The surface this binder covers is a largely hydrophobic patch, where leucines and an isoleucine from the target's helices meet a loop running into a short strand. Along that loop and strand, backbone groups are available for hydrogen bonding. The target is a VapC family toxin from a type II toxin-antitoxin system in Acidicapsa, and the binder is a helical miniprotein of 64 residues.

Target sequence: MKLLLDTNALLWMMNGSPQLSQRANAAIRSLSNEGFVSIGSIWEAAIKHRSGNLPQAATLLSDPRAVLANLNLTPLPLHLEHAKLAGLMTNSHKDPLNRMIAAQAILEGLTLVSADAIFDSMLVTRLW

Starting binder: GKEELIEESSRIAASLAPSPSQARSARKEFEGMSESKLREFLEKVKGATKFSEVVTAIYEIASQ

The binder's fourth helix lays S52, V55, Y59 and E60 across the patch, while S19 in a loop and Q22 and S25 in the second helix meet the target stretch from L123 to T125. All structures and binding changes here are computed by a model, and none is measured in the lab. Each mutant is built on and compared with the reference, meaning the best design so far.

Q: Does Y59R make this a better binder?

A: No, it is predicted to be a worse one. The binder's Y59, on the fourth helix, rests against the target's L85, L88, M89 and L123. With arginine there, the model no longer settles on a binding pose. A flat aromatic ring probably suits these greasy neighbors better than a flexible, charged side chain.

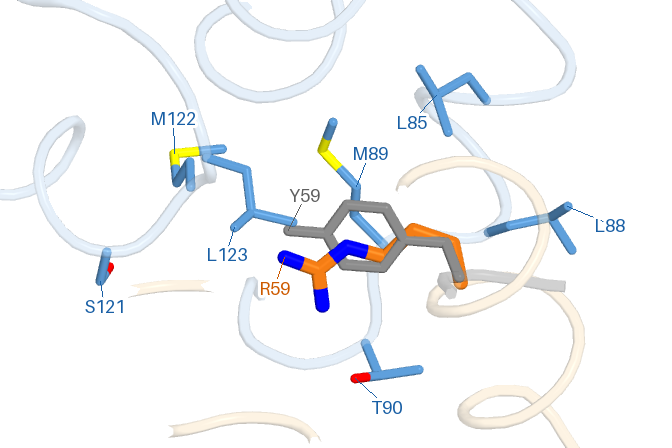
Y59R near target L85, L88, M89 and L123, with the old side chain in gray, the new one in orange and target residues in blue. The close-ups each come from a single predicted structure, whose polar contacts are dashed; the text goes by what most predictions agree on, which may be fewer bonds.

Q: Is I58P/Y59V/E60I a gain or a loss for binding?

A: Seemingly a large loss, with no reliable pose predicted. In the reference, I58 grazes target L123, Y59 covers the hydrophobic patch, and E60 forms a salt bridge with target K84. The mutant removes both ring and charge, and puts a helix-breaking proline in the fourth helix. Any of these could be responsible.

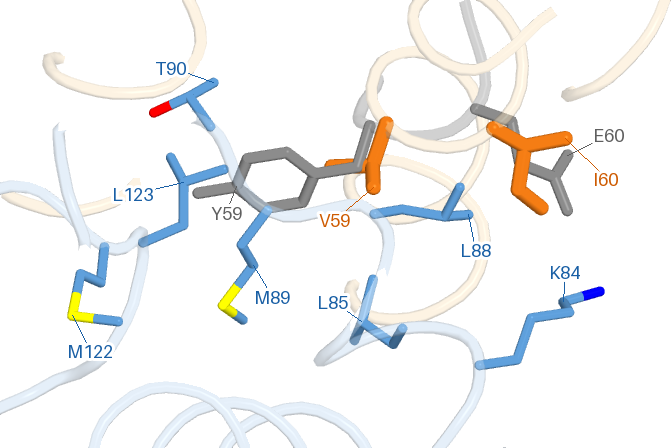
Y59V and E60I, laid onto the earlier design's pose, near target K84, L85, L88 and L123.

Q: What does Q22F/V55L do to affinity for the target?

A: It lowers predicted affinity sharply. The binder's Q22 hydrogen bonds to target T125 and the backbone of L123, while V55 sits against target I106 and L123. The mutant cannot be placed with confidence. Both new side chains are bulkier, so crowding is plausible, though their effects cannot be separated.

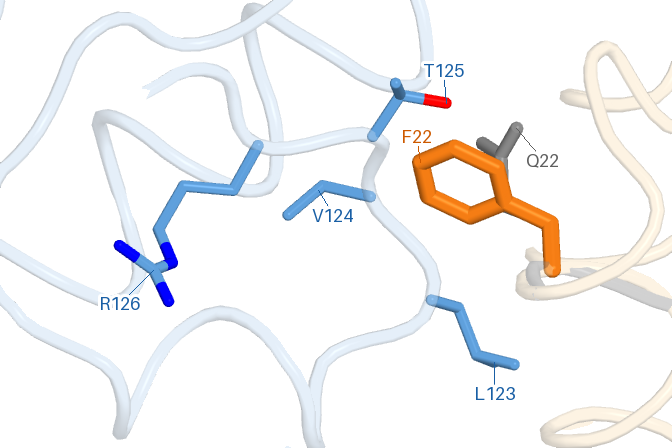
Q22F, laid onto the earlier design's pose, beside target L123, V124 and T125.

Q: Does S63A improve the binder?

A: No, it is predicted to be about the same. Near the end of the fourth helix, serine and alanine both just brush target L88, so the hydroxyl seems dispensable. Elsewhere, binder S25 gains a hydrogen bond to the target's D120 backbone and I58 settles against L123, to no clear benefit. The reference stays.

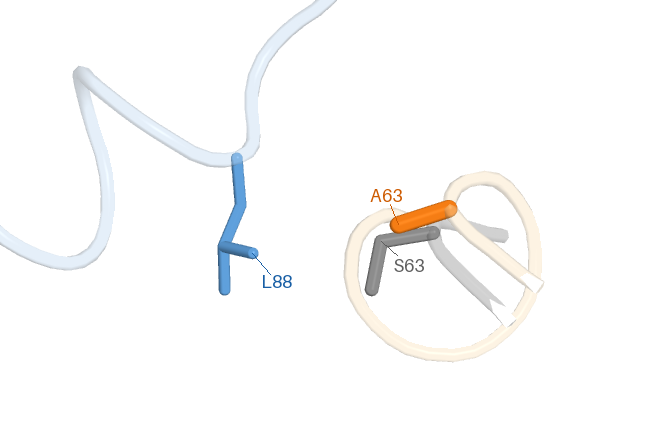
S63A beside target L88.

Q: Would you call S52D/E60M a gain or a loss?

A: A predicted loss, and the pose becomes uncertain. Aspartate puts a charge where the binder's S52 meets the hydrophobic target residues I106 and L107. Methionine cannot keep E60's salt bridge to target K84. Either change could be costly.

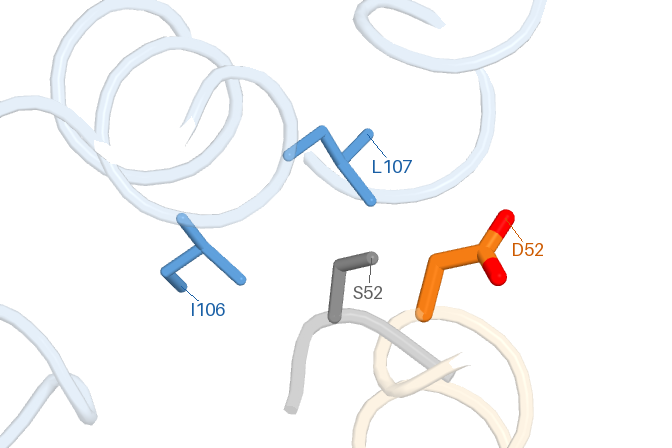
S52D beside target I106 and L107.

Q: How does Y59K affect affinity?

A: It lowers it in the model, which finds no convincing pose. Like arginine, lysine offers a thin chain with a charged tip where tyrosine spreads over target L85, L88, M89 and L123. The two single substitutions together suggest that positive charge is a poor replacement for this ring.

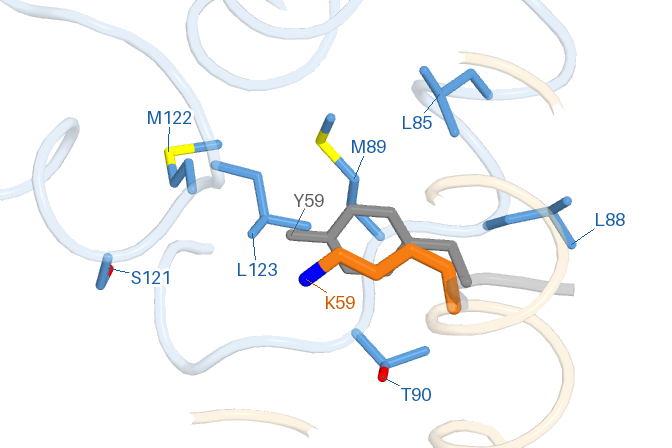
Y59K among target L85, L88, M89 and L123.

Q: Does Q22L/S52W/T56D make for a better binder?

A: No, a worse one is predicted, without a dependable pose. Leucine gives up Q22's hydrogen bonds to the target, and tryptophan brings great bulk to the spot facing target I106 and L107. Aspartate adds charge on the fourth helix, where T56 skims target L85 and L107. The blame cannot be assigned to just one.

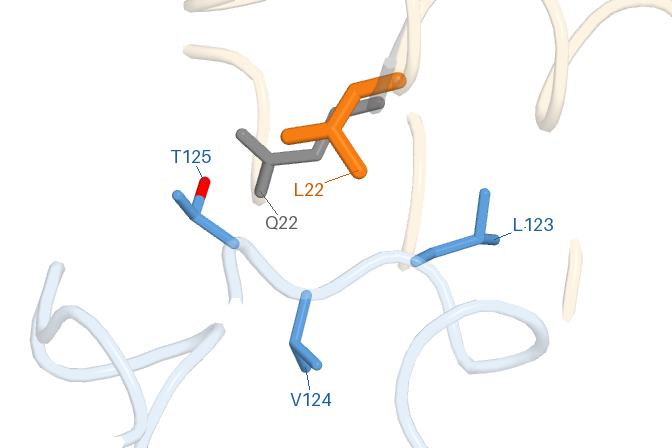
Q22L beside target L123, V124 and T125.

Q: Is S15L/S19T/E40A a gain or a loss?

A: Seemingly neither, as the prediction is a wash. Binder positions 15 and 40, on the first and third helices, make no lasting target contact before or after. In the loop, S19 hydrogen bonds to target T125, whereas threonine simply leans against it. That exchange appears tolerable, but the substitutions are not kept.

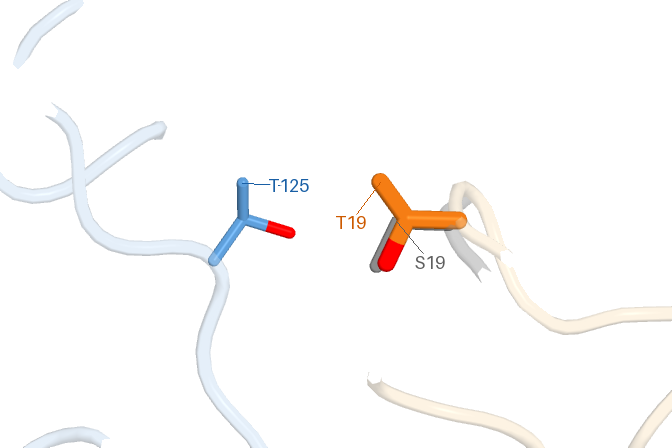
S19T next to target T125.

Q: What does S63N do to affinity?

A: Nothing meaningful, and predicted affinity holds steady. Asparagine reaches far enough to hydrogen bond with the backbone of target L88, which serine hardly touches. A bond at the rim may do little more than replace one with water. The starting design remains the reference.

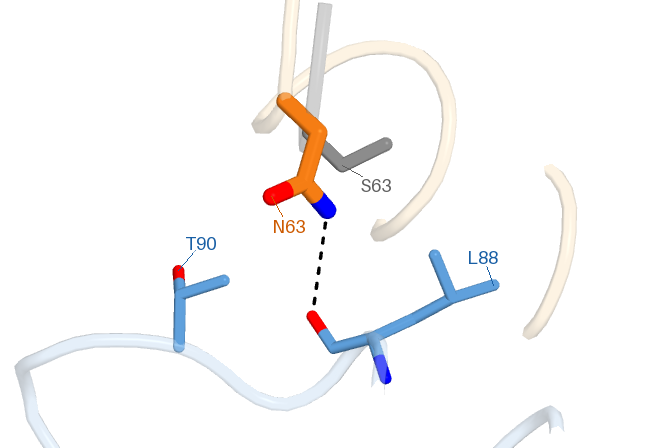
S63N near target L88 and T90.

Q: Does S52A/V55A make this a better binder?

A: Yes, the model says it does. A52 keeps contact with target I106 but lets go of L107, and A55 still meets I106 and L123. Around them, binder F51 and I58 now press against L123, and Y59 hydrogen bonds to the target's M122 backbone.

Alanine is small and favors helices, so the pair may let the fourth helix nestle in more comfortably. The credit is shared, and this mutant becomes the reference.

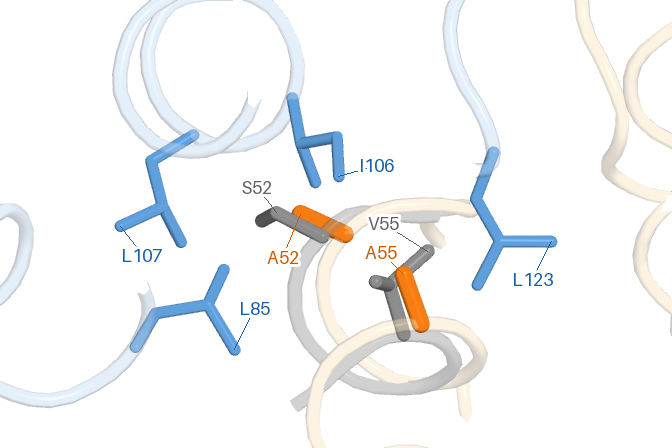
S52A and V55A facing target L85, I106, L107 and L123.

Q: Do you expect a gain or a loss from Q22V?

A: A predicted gain. Valine forfeits glutamine's hydrogen bonds to target T125 and the L123 backbone, but stays in contact with L123, V124 and T125. Meanwhile, binder Y59 shifts its hydrogen bond from the backbone of M122 to that of L123. A compact side chain may fit well enough here to make up for the lost polar contacts. V22 joins the reference.

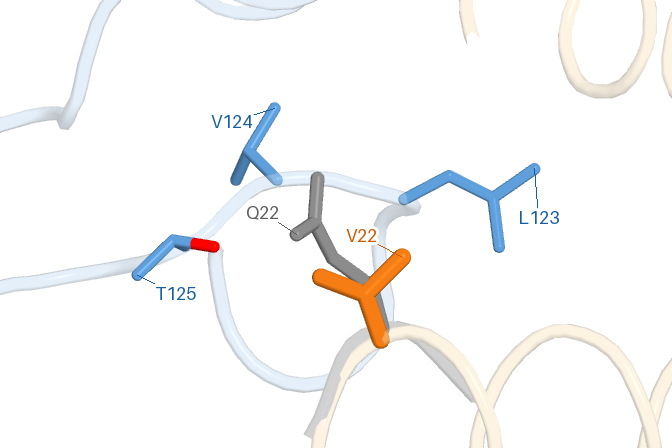
Q22V against target L123, V124 and T125.

Q: What does P18Q/V22Q/T56V do to affinity?

A: It raises predicted affinity. In the binder's loop, Q18 only grazes target T125, as proline does. The restored Q22 hydrogen bonds to the L123 backbone and lies against V124. V56, with a methyl in place of threonine's hydroxyl, turns a glancing touch on target L85 into real packing.

Binder S21 also gains a hydrogen bond to the V124 backbone, and S25 rests on target S121, while the backbone bonds from S25 to D120 and from Y59 to L123 disappear. This does not show that glutamine beats valine, since the other substitutions may supply the gain. All three enter the reference.

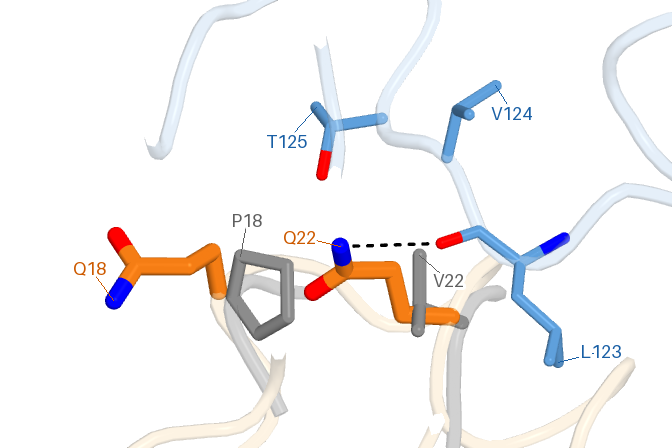
V22Q and P18Q along target L123, V124 and T125.

Q: Does A52L/I58F improve the binder?

A: No, it is predicted to be far worse. The larger side chains keep the same partners, with binder position 52 on target I106 and position 58 on L123. However, S21 loses its bond to the V124 backbone, and S25 leaves S121 to bond with the D120 backbone. Added bulk may nudge the binder out of place, although these contacts hardly explain so large a drop.

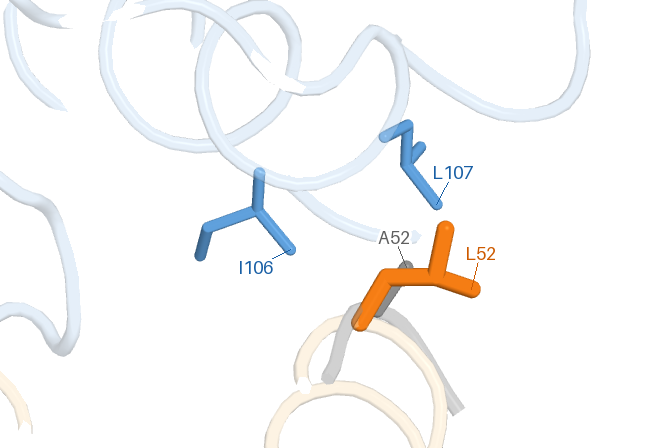
A52L beside target I106 and L107.

Q: Is S25T/E29Y/A52T a gain or a loss for binding?

A: A predicted loss, despite new contacts. On the second helix, T25 keeps serine's packing and adds a hydrogen bond to the target's D120 backbone. Y29 bonds to target N91 and touches L123, where glutamate has no steady partner. T52 adds a bond to the I106 backbone and reaches L107.

In exchange, binder S19 loses hold of target T125, and S21 of V124. The new contacts may come at the expense of a more useful grip on the strand's edge.

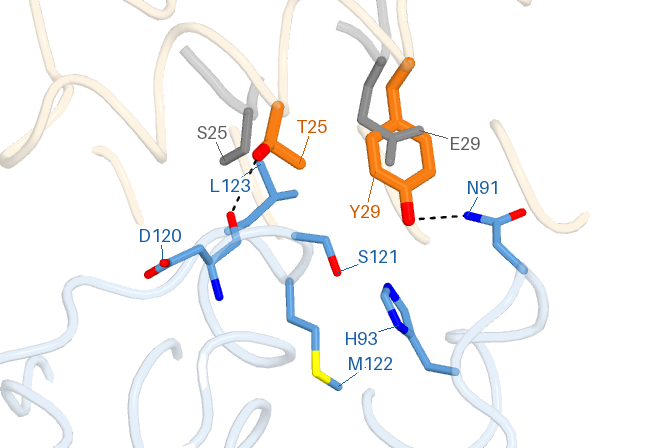
S25T and E29Y near target N91, D120, S121 and L123.

Q: How does S63I affect affinity?

A: It lowers it in the prediction. In this reference, binder S63 already rests on target L88, and isoleucine does the same, while S25 picks up a hydrogen bond to the target's S121 backbone. The contacts offer no clear reason for the decline.

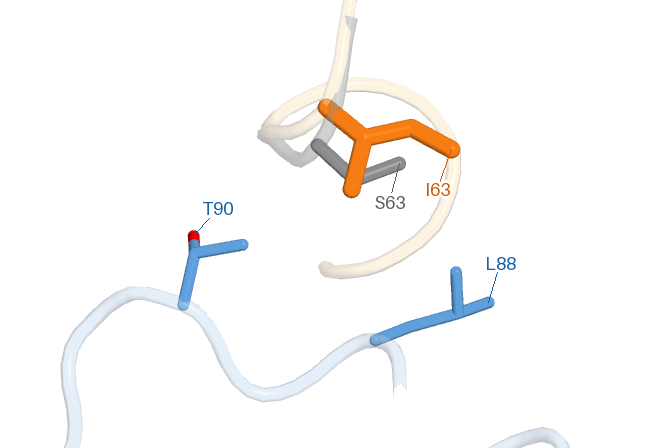
S63I near target L88 and T90.

Q: Does Q22R make this a better binder?

A: No, the model rates it a worse one. Arginine lies along target L123, V124 and T125 and hydrogen bonds to T125. Glutamine's bond to the L123 backbone goes, as does the one from binder S21 to V124. Valine does well without the former, so the likelier problem is a long, charged side chain unsettling its neighbors.

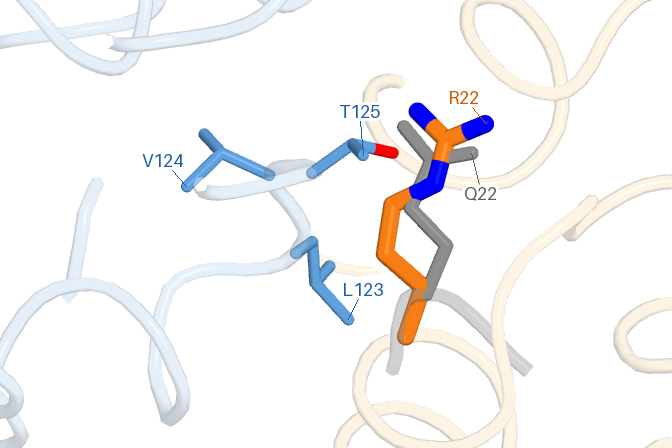
Q22R along target L123, V124 and T125.

The best design overall is P18Q/S52A/V55A/T56V, with position 22 back at its original glutamine. It is predicted to bind far better than the starting design, and its modelled interface is confident.

Final binder: GKEELIEESSRIAASLAQSPSQARSARKEFEGMSESKLREFLEKVKGATKFAEVAVAIYEIASQ

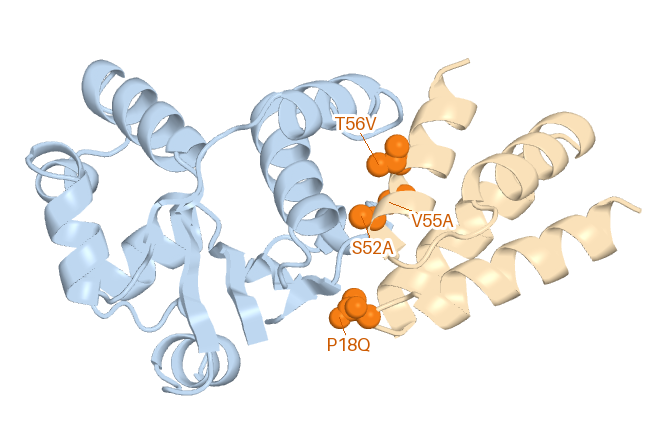
The whole final complex, with the target in pale blue, the binder in pale orange and side chains that differ from the start as orange spheres.

The predictions favor a close, mostly nonpolar fit along the binder's fourth helix. Y59 spreads over target L85, M89 and L123 and hydrogen bonds to the M122 backbone. Alanines at 52 and 55 face I106, V56 meets L85, and F51 and I58 help enclose L123. E60 pairs with target K84, though its value is never tested alone.

Along the target's loop and strand, the favored design uses small polar residues at 19, 21 and 25, with S19 bonding to T125 and S21 to the V124 backbone. Position 22 accommodates glutamine or valine, and position 63 tolerates serine, alanine or asparagine.

The predictions argue against positive charge at 22 or 59 and isoleucine at 63. More tentatively, because the evidence comes from combined substitutions, they disfavor extra bulk at 52, 55 and 58, aspartate at 52 or 56, and proline within the fourth helix.